Engineer: The target is a rubrerythrin subfamily protein from Gammaproteobacteria: MSNQQLGDFLAHSVELESEARERYLELAQAMIAHHNTDVAGFFNRMAEESRLHLEEVAEIAQDIELPGLKAWEFGWPEEESPEAVSYEAVHYRMSLRQAMLLALENERAAEKFYRSFADASSDGETRHLAAQFSAEEASHAAQLEKMLGKLPPDREHHLEEDDQPHMPE

The starting nanobody, numbered sequentially along its chain, is: QVQLQESGGGLVQAGGSLRLSCAASGTKRVIRLMGWYRQAPGKQREWVAGISRDGVAVYADFVKGRFTISRDNAKNTVFLQMNSLKPEDTAVYYCNRPGDELGSGSSPWGKGTQVTVSS

Computed backbone of the complex, before any changes:
Amino acid sequence: MSNQQLGDFLAHSVELESEARERYLELAQAMIAHHNTDVAGFFNRMAEESRLHLEEVAEIAQDIELPGLKAWEFGWPEEESPEAVSYEAVHYRMSLRQAMLLALENERAAEKFYRSFADASSDGETRHLAAQFSAEEASHAAQLEKMLGKLPPDREHHLEEDDQPHMPE
Amino acid sequence: QVQLQESGGGLVQAGGSLRLSCAASGTKRVIRLMGWYRQAPGKQREWVAGISRDGVAVYADFVKGRFTISRDNAKNTVFLQMNSLKPEDTAVYYCNRPGDELGSGSSPWGKGTQVTVSS
């Protein structure tokens, strides 16, 4: 029985979901400070989704001692942590469509990460848990794609933002 | 103390169907990740299917297409609909759950429910 592979998987899952939650909360606060309340609300909902995933991981890991991995000990794919790449397009006046596209990119990166972990794992329990988490991220991505298809298009002069000044308080 | 009870097993002819149930009691919280497992005589216990709290299902390759996992969160119950049963599906079937809410421990395996498929 390879408790090490399962422990490593769960430690990566905790870090991935925890960083995602922290980033979404930071984005939500920044949007509030610039009066972008619709997008702030969306990011708060995304943070809540990450919190729910953390609860799931904690439930699975209750009797498992997780390794205390340092940042350089995580086995991310050859790129940075999935969440780091996802935030390059942030700007304080972003539309809801732009925020959903950012979140979709994060969901797809998470799906790929979990799939890769499943494919690389020799432990059966780790493989099916990683496959389950990958499927959950894929379902979230599909839901975001559906929501994006229902959004009205962005205004043609979005860069000028004629609605209201977005000034910090 | 969360308790899990498997039911719905029995004797059925090849090609038949059974619906297994896994009822959780001792909590009002929705159980997160649930799975079905089986153990045939002389074999290791193997994973059959899993389902998330939101209903996202994943299946082992050997049962995909014949079995469907589902859940009723209002009753904290998970189901395994087993169609087109084959003699090689004969096994004791178990469910295993996460605890009653975040922070609860794993549960021990229950007694399971026997599924016997005759030729």

Analyst: All structures and binding effects here come from computation rather than measurement.

Engineer: What do G50N in the binder's CDR2 and L102V in its CDR3 do?

Analyst: Predicted affinity falls sharply, so the starting design remains the incumbent. Binder Gly50 grazes target Gln132, and Asn50 adds only a glancing contact with target His128. Neither leucine nor valine at binder position 102 holds a steady contact. An added side chain at 50 may be hard to accommodate, but these contacts do not establish the cause.

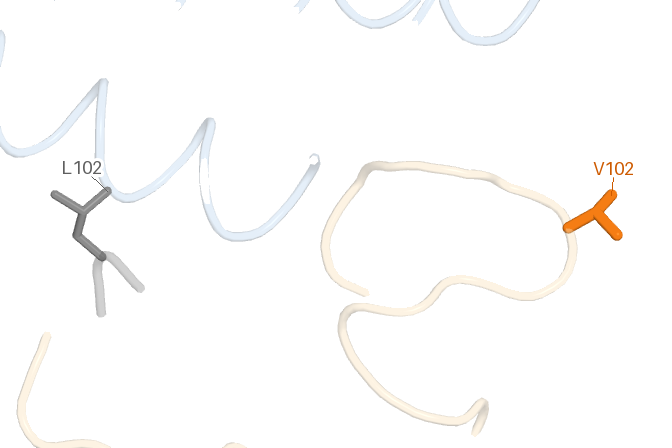
L102V is shown with the old binder laid onto the new pose, the old side chain gray and the new one orange, while target residues, blue in close-ups, are too distant to appear. These views use one predicted model apiece and draw its polar contacts as dashes; the discussion ignores those that don't recur across predictions.

Engineer: What about R32W in CDR1 with V56S in CDR2?

Analyst: This variant is expected to be a much weaker binder. In the incumbent, Arg32 forms a salt bridge with target Glu55 and rests against Glu56, while binder Val56 lies against target Ala135 and Glu136. Tryptophan removes a charge suited to that acidic patch, and serine gives up nonpolar surface. Either could matter, but the variant cannot be placed reliably, so its contacts are unknown.

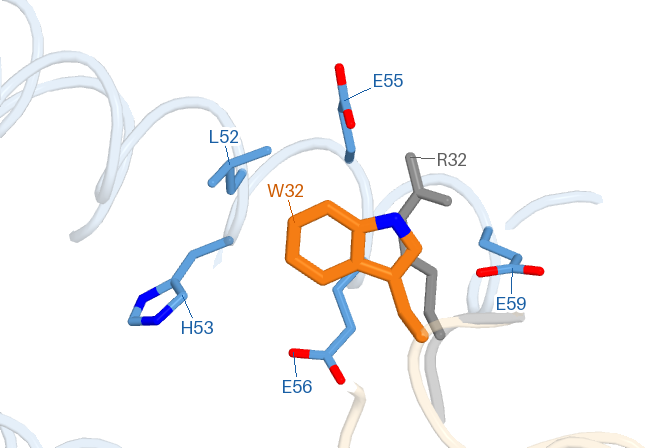
R32W is shown with the variant laid onto the earlier pose, near target Leu52, Glu55, Glu56 and Glu59.

Engineer: How does S52N with S106G fare?

Analyst: It is predicted to bind more weakly. Binder Asn52 keeps serine's contact with target Glu136 and adds a hydrogen bond to it, and binder Arg29 gains a salt bridge to target Glu59. However, the hydrogen bond from binder Ser106 to target Asp63 disappears. That loss, or glycine's extra flexibility in CDR3, may outweigh the gains.

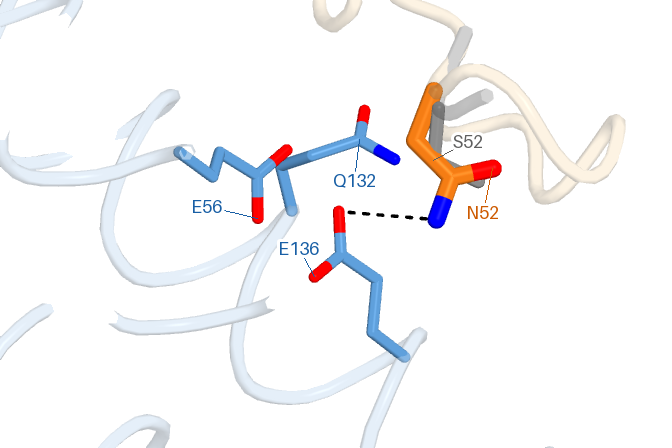
S52N is shown with target Glu56, Gln132 and Glu136.

Engineer: And R53I with S104K?

Analyst: Predicted affinity rises, and this variant becomes the incumbent. Binder Arg53 only skims target Leu52, and Ile53 has no stable partner. Binder Lys104 just reaches target Asp63, where serine has no lasting contact. Elsewhere, binder Leu33 gains contact with target Glu56, while binder Arg32 loses its salt bridge to target Glu55. Positive charge near the aspartate plausibly helps, though neither edit is isolated.

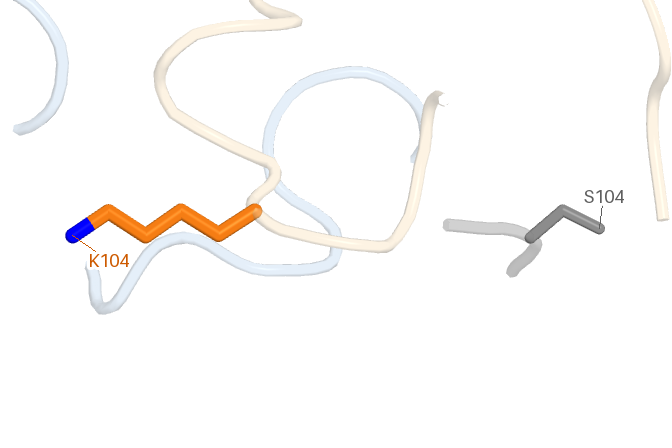
S104K is shown with the old binder laid onto the new pose and no target residue close enough to draw.

Engineer: From that incumbent, what happens with G50N, L102P and G103I?

Analyst: The modelled interface deteriorates badly. The incumbent's Leu102 nestles against target Asn3 and Ile64, and proline loses those contacts while restricting the loop's backbone. Binder Ile103 merely brushes target Asp63, as glycine does, and binder Asn50 again grazes target His128 and Gln132. Lost packing is a plausible cost, but either glycine replacement could contribute.

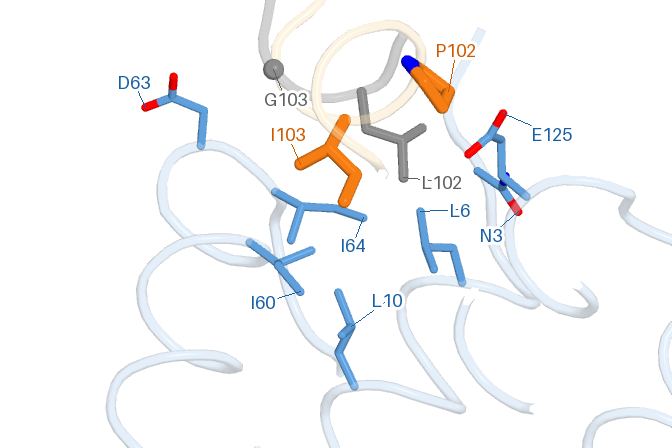
L102P and G103I are shown with target residues including Asn3, Leu6, Asp63 and Ile64.

Engineer: What if G50N comes with L33K?

Analyst: The predicted effect is strongly negative. Binder Lys33 retains leucine's contacts with target Glu56 and Gln132, reaches Phe133, and forms salt bridges with Glu56 and Glu136. Binder Asn50 remains marginal, and binder Arg32 loses contact with target Glu59. The salt bridges may not repay the cost of stripping water from lysine. G50N is also suspect, since it recurs in large losses with different partners.

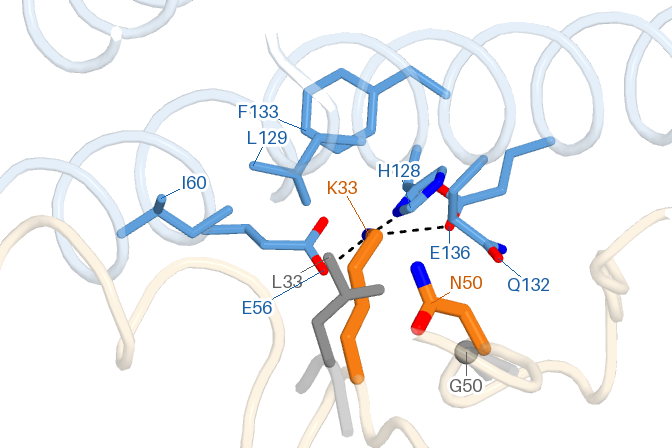
L33K and G50N are shown with target residues including Glu56, His128, Gln132, Phe133 and Glu136.

Engineer: How about S52N and A57P, both in CDR2?

Analyst: This variant is predicted to bind far more weakly. Binder Asn52 again adds a hydrogen bond to target Glu136. Binder Pro57 lightly touches target Gln132 and Ala135, where alanine has no steady contact. These contacts do not explain the loss. Proline might strain the backbone beside binder Val56, which has a backbone hydrogen bond with target Gln132.

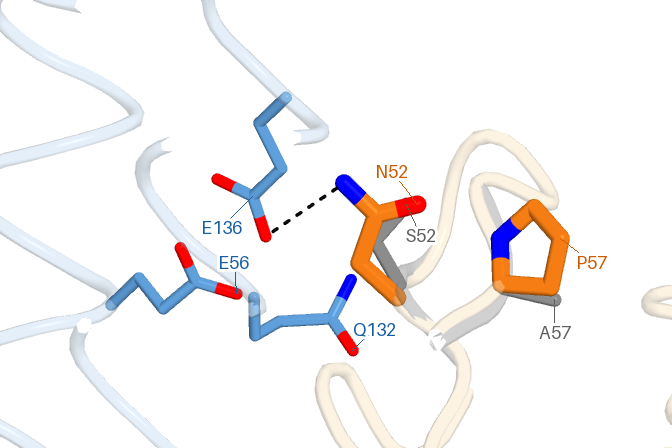
S52N and A57P are shown with target Glu56, Gln132 and Glu136.

Engineer: What comes of G50T with P98F?

Analyst: Predicted affinity falls steeply. Binder Thr50 turns glycine's faint contact with target Gln132 into a hydrogen bond, and binder Phe98 adds target His128 to proline's contact with Leu129. But binder Gly99 loses its backbone hydrogen bond to target Glu125, and binder Leu102 leaves target Asn3. The larger residues may gain local contacts at the expense of how CDR3 sits.

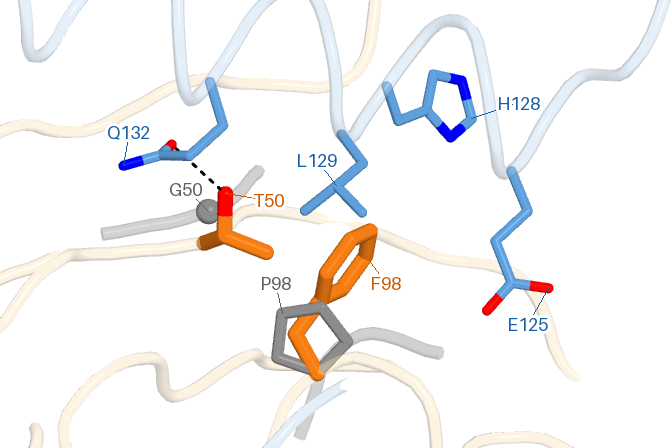
P98F and G50T are shown with target Glu125, His128, Leu129 and Gln132.

Engineer: And G99F with S106G?

Analyst: The result is expected to be a far weaker binder. In the incumbent, Gly99 makes that backbone bond to target Glu125, and binder Ser106 skims target Gln62. The variant has no dependable pose, so its contacts offer no explanation. Removing one glycine and adding another could change the shapes CDR3 prefers.

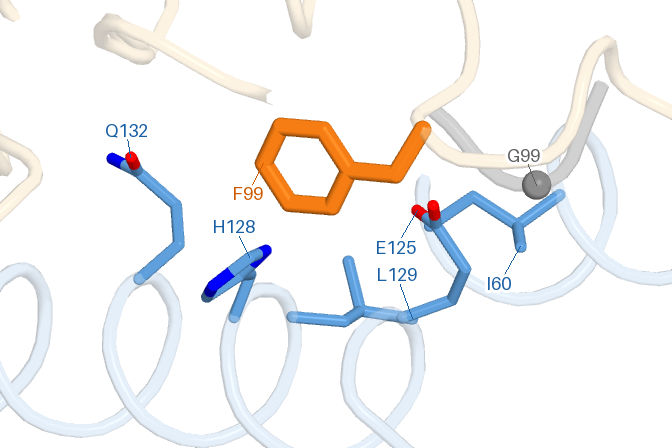
G99F is shown with target Ile60, Glu125, His128, Leu129 and Gln132.

Engineer: What do S52N, G99F and G103K do together?

Analyst: The modelled interface improves, and all three edits pass into the incumbent. Binder Phe99 trades glycine's backbone bond for packing against target Leu6, Glu125 and Leu129, whose leucines suit an aromatic ring. Binder Lys103 replaces a faint touch on target Asp63 with a hydrogen bond to the Glu59 backbone and contact with Ile64. Binder Asn52 hydrogen-bonds to target Glu136, and binder Val56 reaches target Ser139, although binder Pro98 leaves target Leu129. S52N and G99F also appear in losing variants, so the accompanying edits seem to matter.

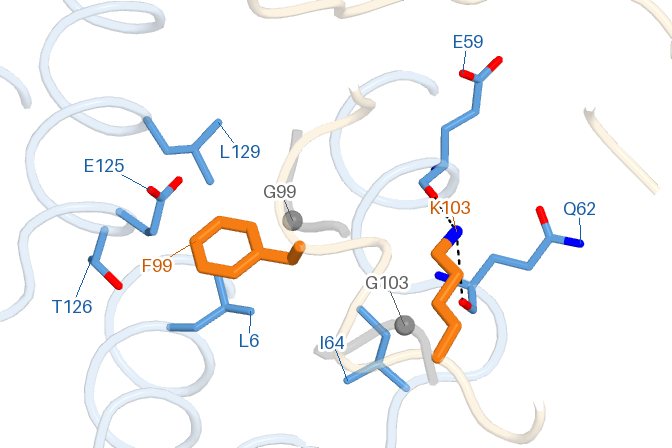
G99F and G103K are shown with target residues including Leu6, Glu59, Ile64, Glu125 and Leu129.

Engineer: What about V30P, M34L and G105N?

Analyst: Predicted affinity is about unchanged, so the incumbent stays. Binder Pro30 grazes target Glu59 just as valine does, and binder position 34 has no steady contact either way. Binder Asn105 newly brushes target Asp63, and binder Lys103 gains a hydrogen bond to the target Ile60 backbone, without evident net benefit.

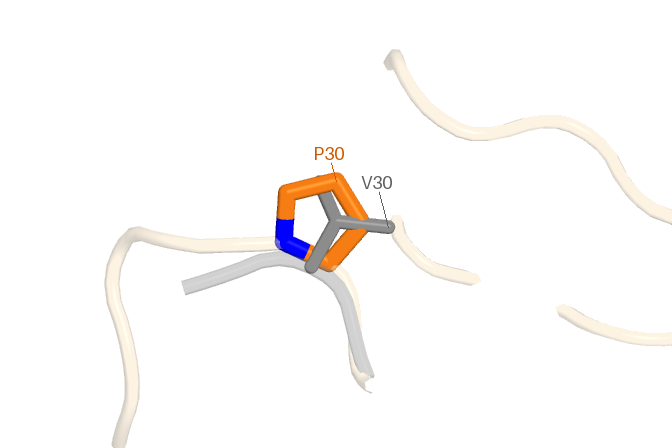
V30P is shown with no target residue near enough to draw.

Engineer: And G105N paired with S107I?

Analyst: This variant is predicted to bind more tightly and becomes the incumbent. Neither position holds a steady target contact before or after, but their neighbours change. Binder Lys104 settles against target Asp63 with a backbone hydrogen bond, and binder Lys103 bonds to the target Ile60 backbone while leaving Ile64. Binder Tyr37 loses a hydrogen bond to target Glu125. The benefit may be indirect, through the shape of CDR3.

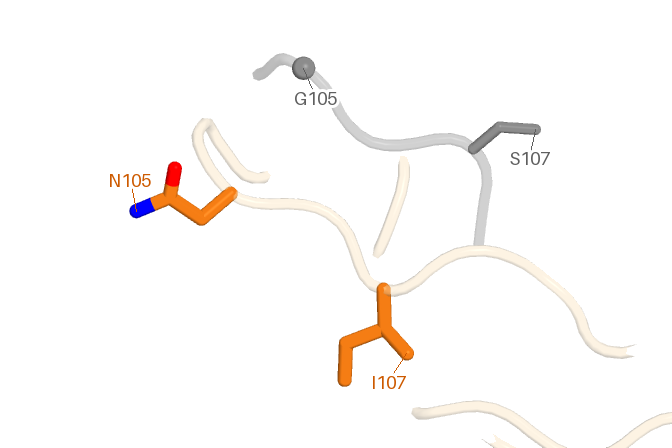
G105N and S107I are shown with the old binder laid onto the new pose and no target residue within drawing range.

Engineer: How does V56Y with K103L turn out?

Analyst: The predicted effect is heavily negative. The incumbent's Val56 fits against target Ala135, Glu136 and Ser139, and its Lys103 hydrogen-bonds to the backbone of target Ile60 and Gln62. Tyrosine may be too bulky against that helix, and leucine's side chain cannot donate hydrogen bonds. Both explanations are tentative because the variant's placement is uncertain.

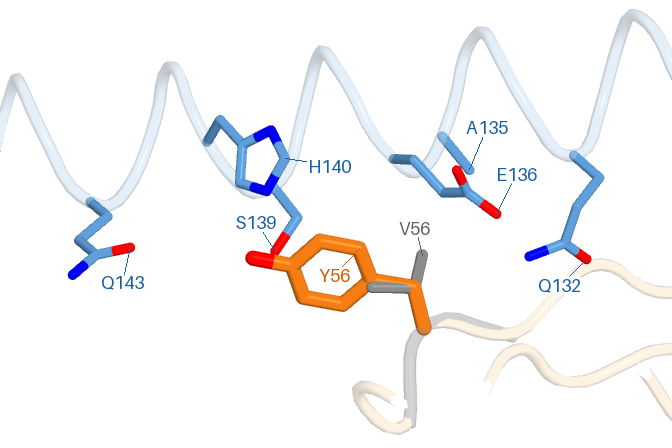
V56Y is shown with the variant laid onto the earlier pose, near target Gln132, Ala135, Glu136 and Ser139.

Engineer: What follows from K28D, R29K and A57T?

Analyst: The predicted effect is roughly neutral, and the edits are not kept. Binder positions 28 and 29 lack steady contacts in both designs. Binder Thr57 adds a light touch on target Gln132 to alanine's on Ala135, and binder Val58 gains contact with target Ala131. Position 57 apparently tolerates threonine here.

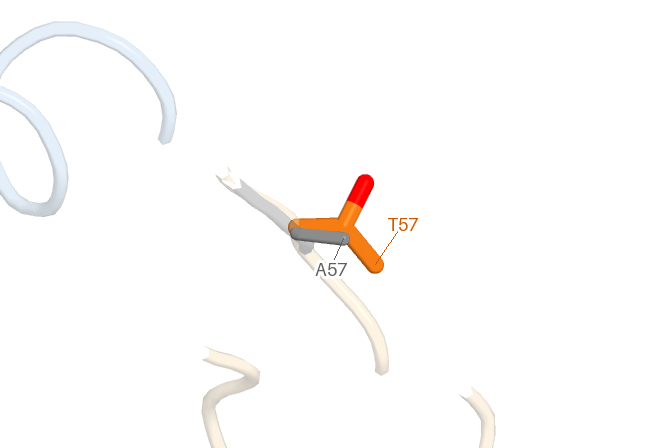
A57T is shown with no target residue close enough to include.

Engineer: What if K28D comes with I53Y?

Analyst: It is expected to bind about as well as the incumbent, which stays. Neither binder position engages the target before or after, although binder Arg32 loses its packing against target Glu55. An aromatic ring probably offers little without a surface to lie against.

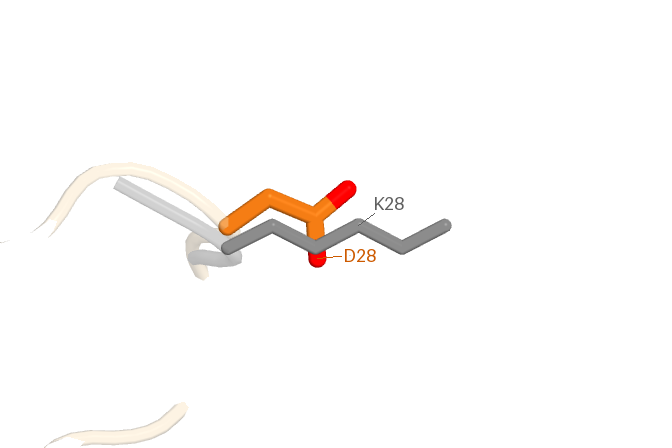
K28D is shown with no target residue in drawing range.

Engineer: And K28D with just R29K?

Analyst: Predicted affinity again holds about level, leaving the incumbent in place. Binder Asp28, like lysine, has no lasting contact, and binder Lys29 newly grazes target Glu59. Even reversing a charge seems to matter little at a position that does not engage this acidic target.

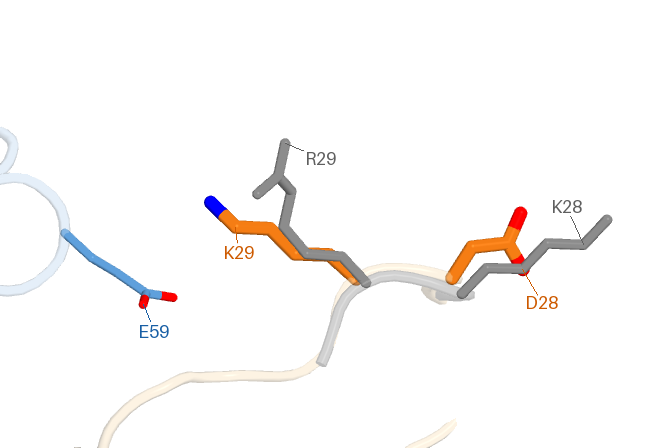
R29K and K28D are shown with target Glu59.

Engineer: What do N105G and I107L do?

Analyst: The modelled interface deteriorates, so neither edit is kept. Both binder positions still lack steady contacts, but binder Lys103 loses its hydrogen bond to the target Gln62 backbone. This fits the idea that they support the contacting part of CDR3, though restored glycine flexibility and altered side-chain branching cannot be separated.

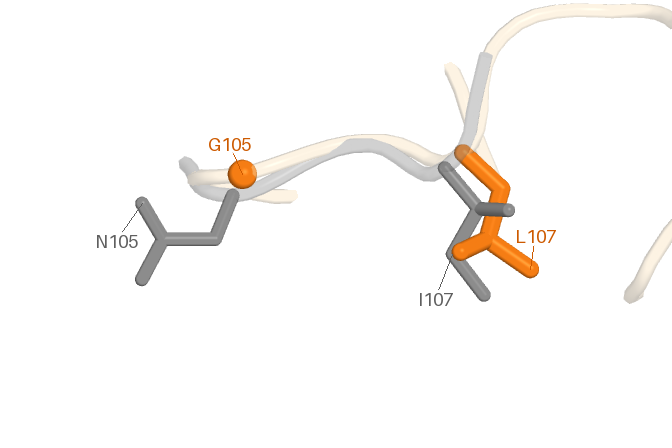
N105G and I107L are shown with no target residue near enough to appear.

Engineer: Which design is best overall?

Analyst: The incumbent carrying S52N, R53I, G99F, G103K, S104K, G105N and S107I is predicted to bind far more tightly than the start, with a confidently modelled interface. Its sequence is: QVQLQESGGGLVQAGGSLRLSCAASGTKRVIRLMGWYRQAPGKQREWVAGINIDGVAVYADFVKGRFTISRDNAKNTVFLQMNSLKPEDTAVYYCNRPFDELKKNSIPWGKGTQVTVSS

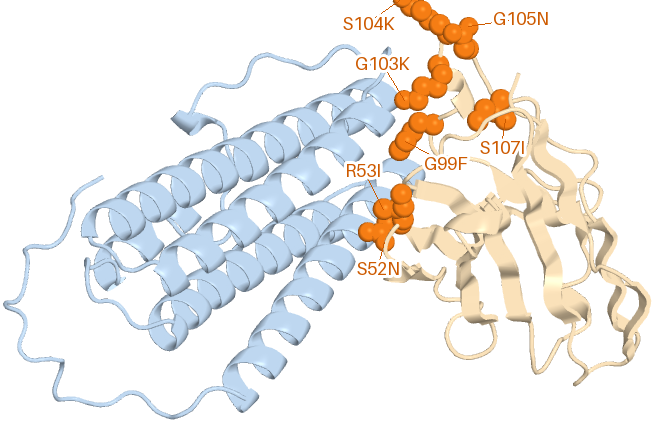
The whole final complex is shown with the target pale blue, the binder pale orange and the side chains that differ from the start as orange spheres.

Engineer: What does this target want from a binder?

Analyst: The predictions favor positive, hydrogen-bonding side chains along the target's acidic stretch from Glu55 to Asp63. In the best design, Arg32 forms a salt bridge with target Glu55, binder Lys103 bonds to the backbone of target Ile60 and Gln62, and binder Lys104 lies against target Asp63.

They also favor nonpolar packing: binder Phe99 against target Leu6, Ile60 and Leu129, binder Leu102 against target Asn3 and Ile64, and binder Leu33 against target Ile60 and Gln132. Along the target helix from His128 to Ser139, the binder supplies Trp47, compact valines at 56 and 58, and Asn52 as a hydrogen-bond partner for target Glu136. Binder Asn105 and Ile107 seem to help indirectly.

The predictions disfavor variants that enlarge binder Gly50, replace Val56 with serine or tyrosine, put proline at 57 or 102, put glycine at 106, or remove the charge at 32 or 103. Each of those edits comes with others, so individual blame is uncertain. Extra contacts alone do not ensure higher predicted affinity, and they appear most useful when the surrounding loops still fit the target.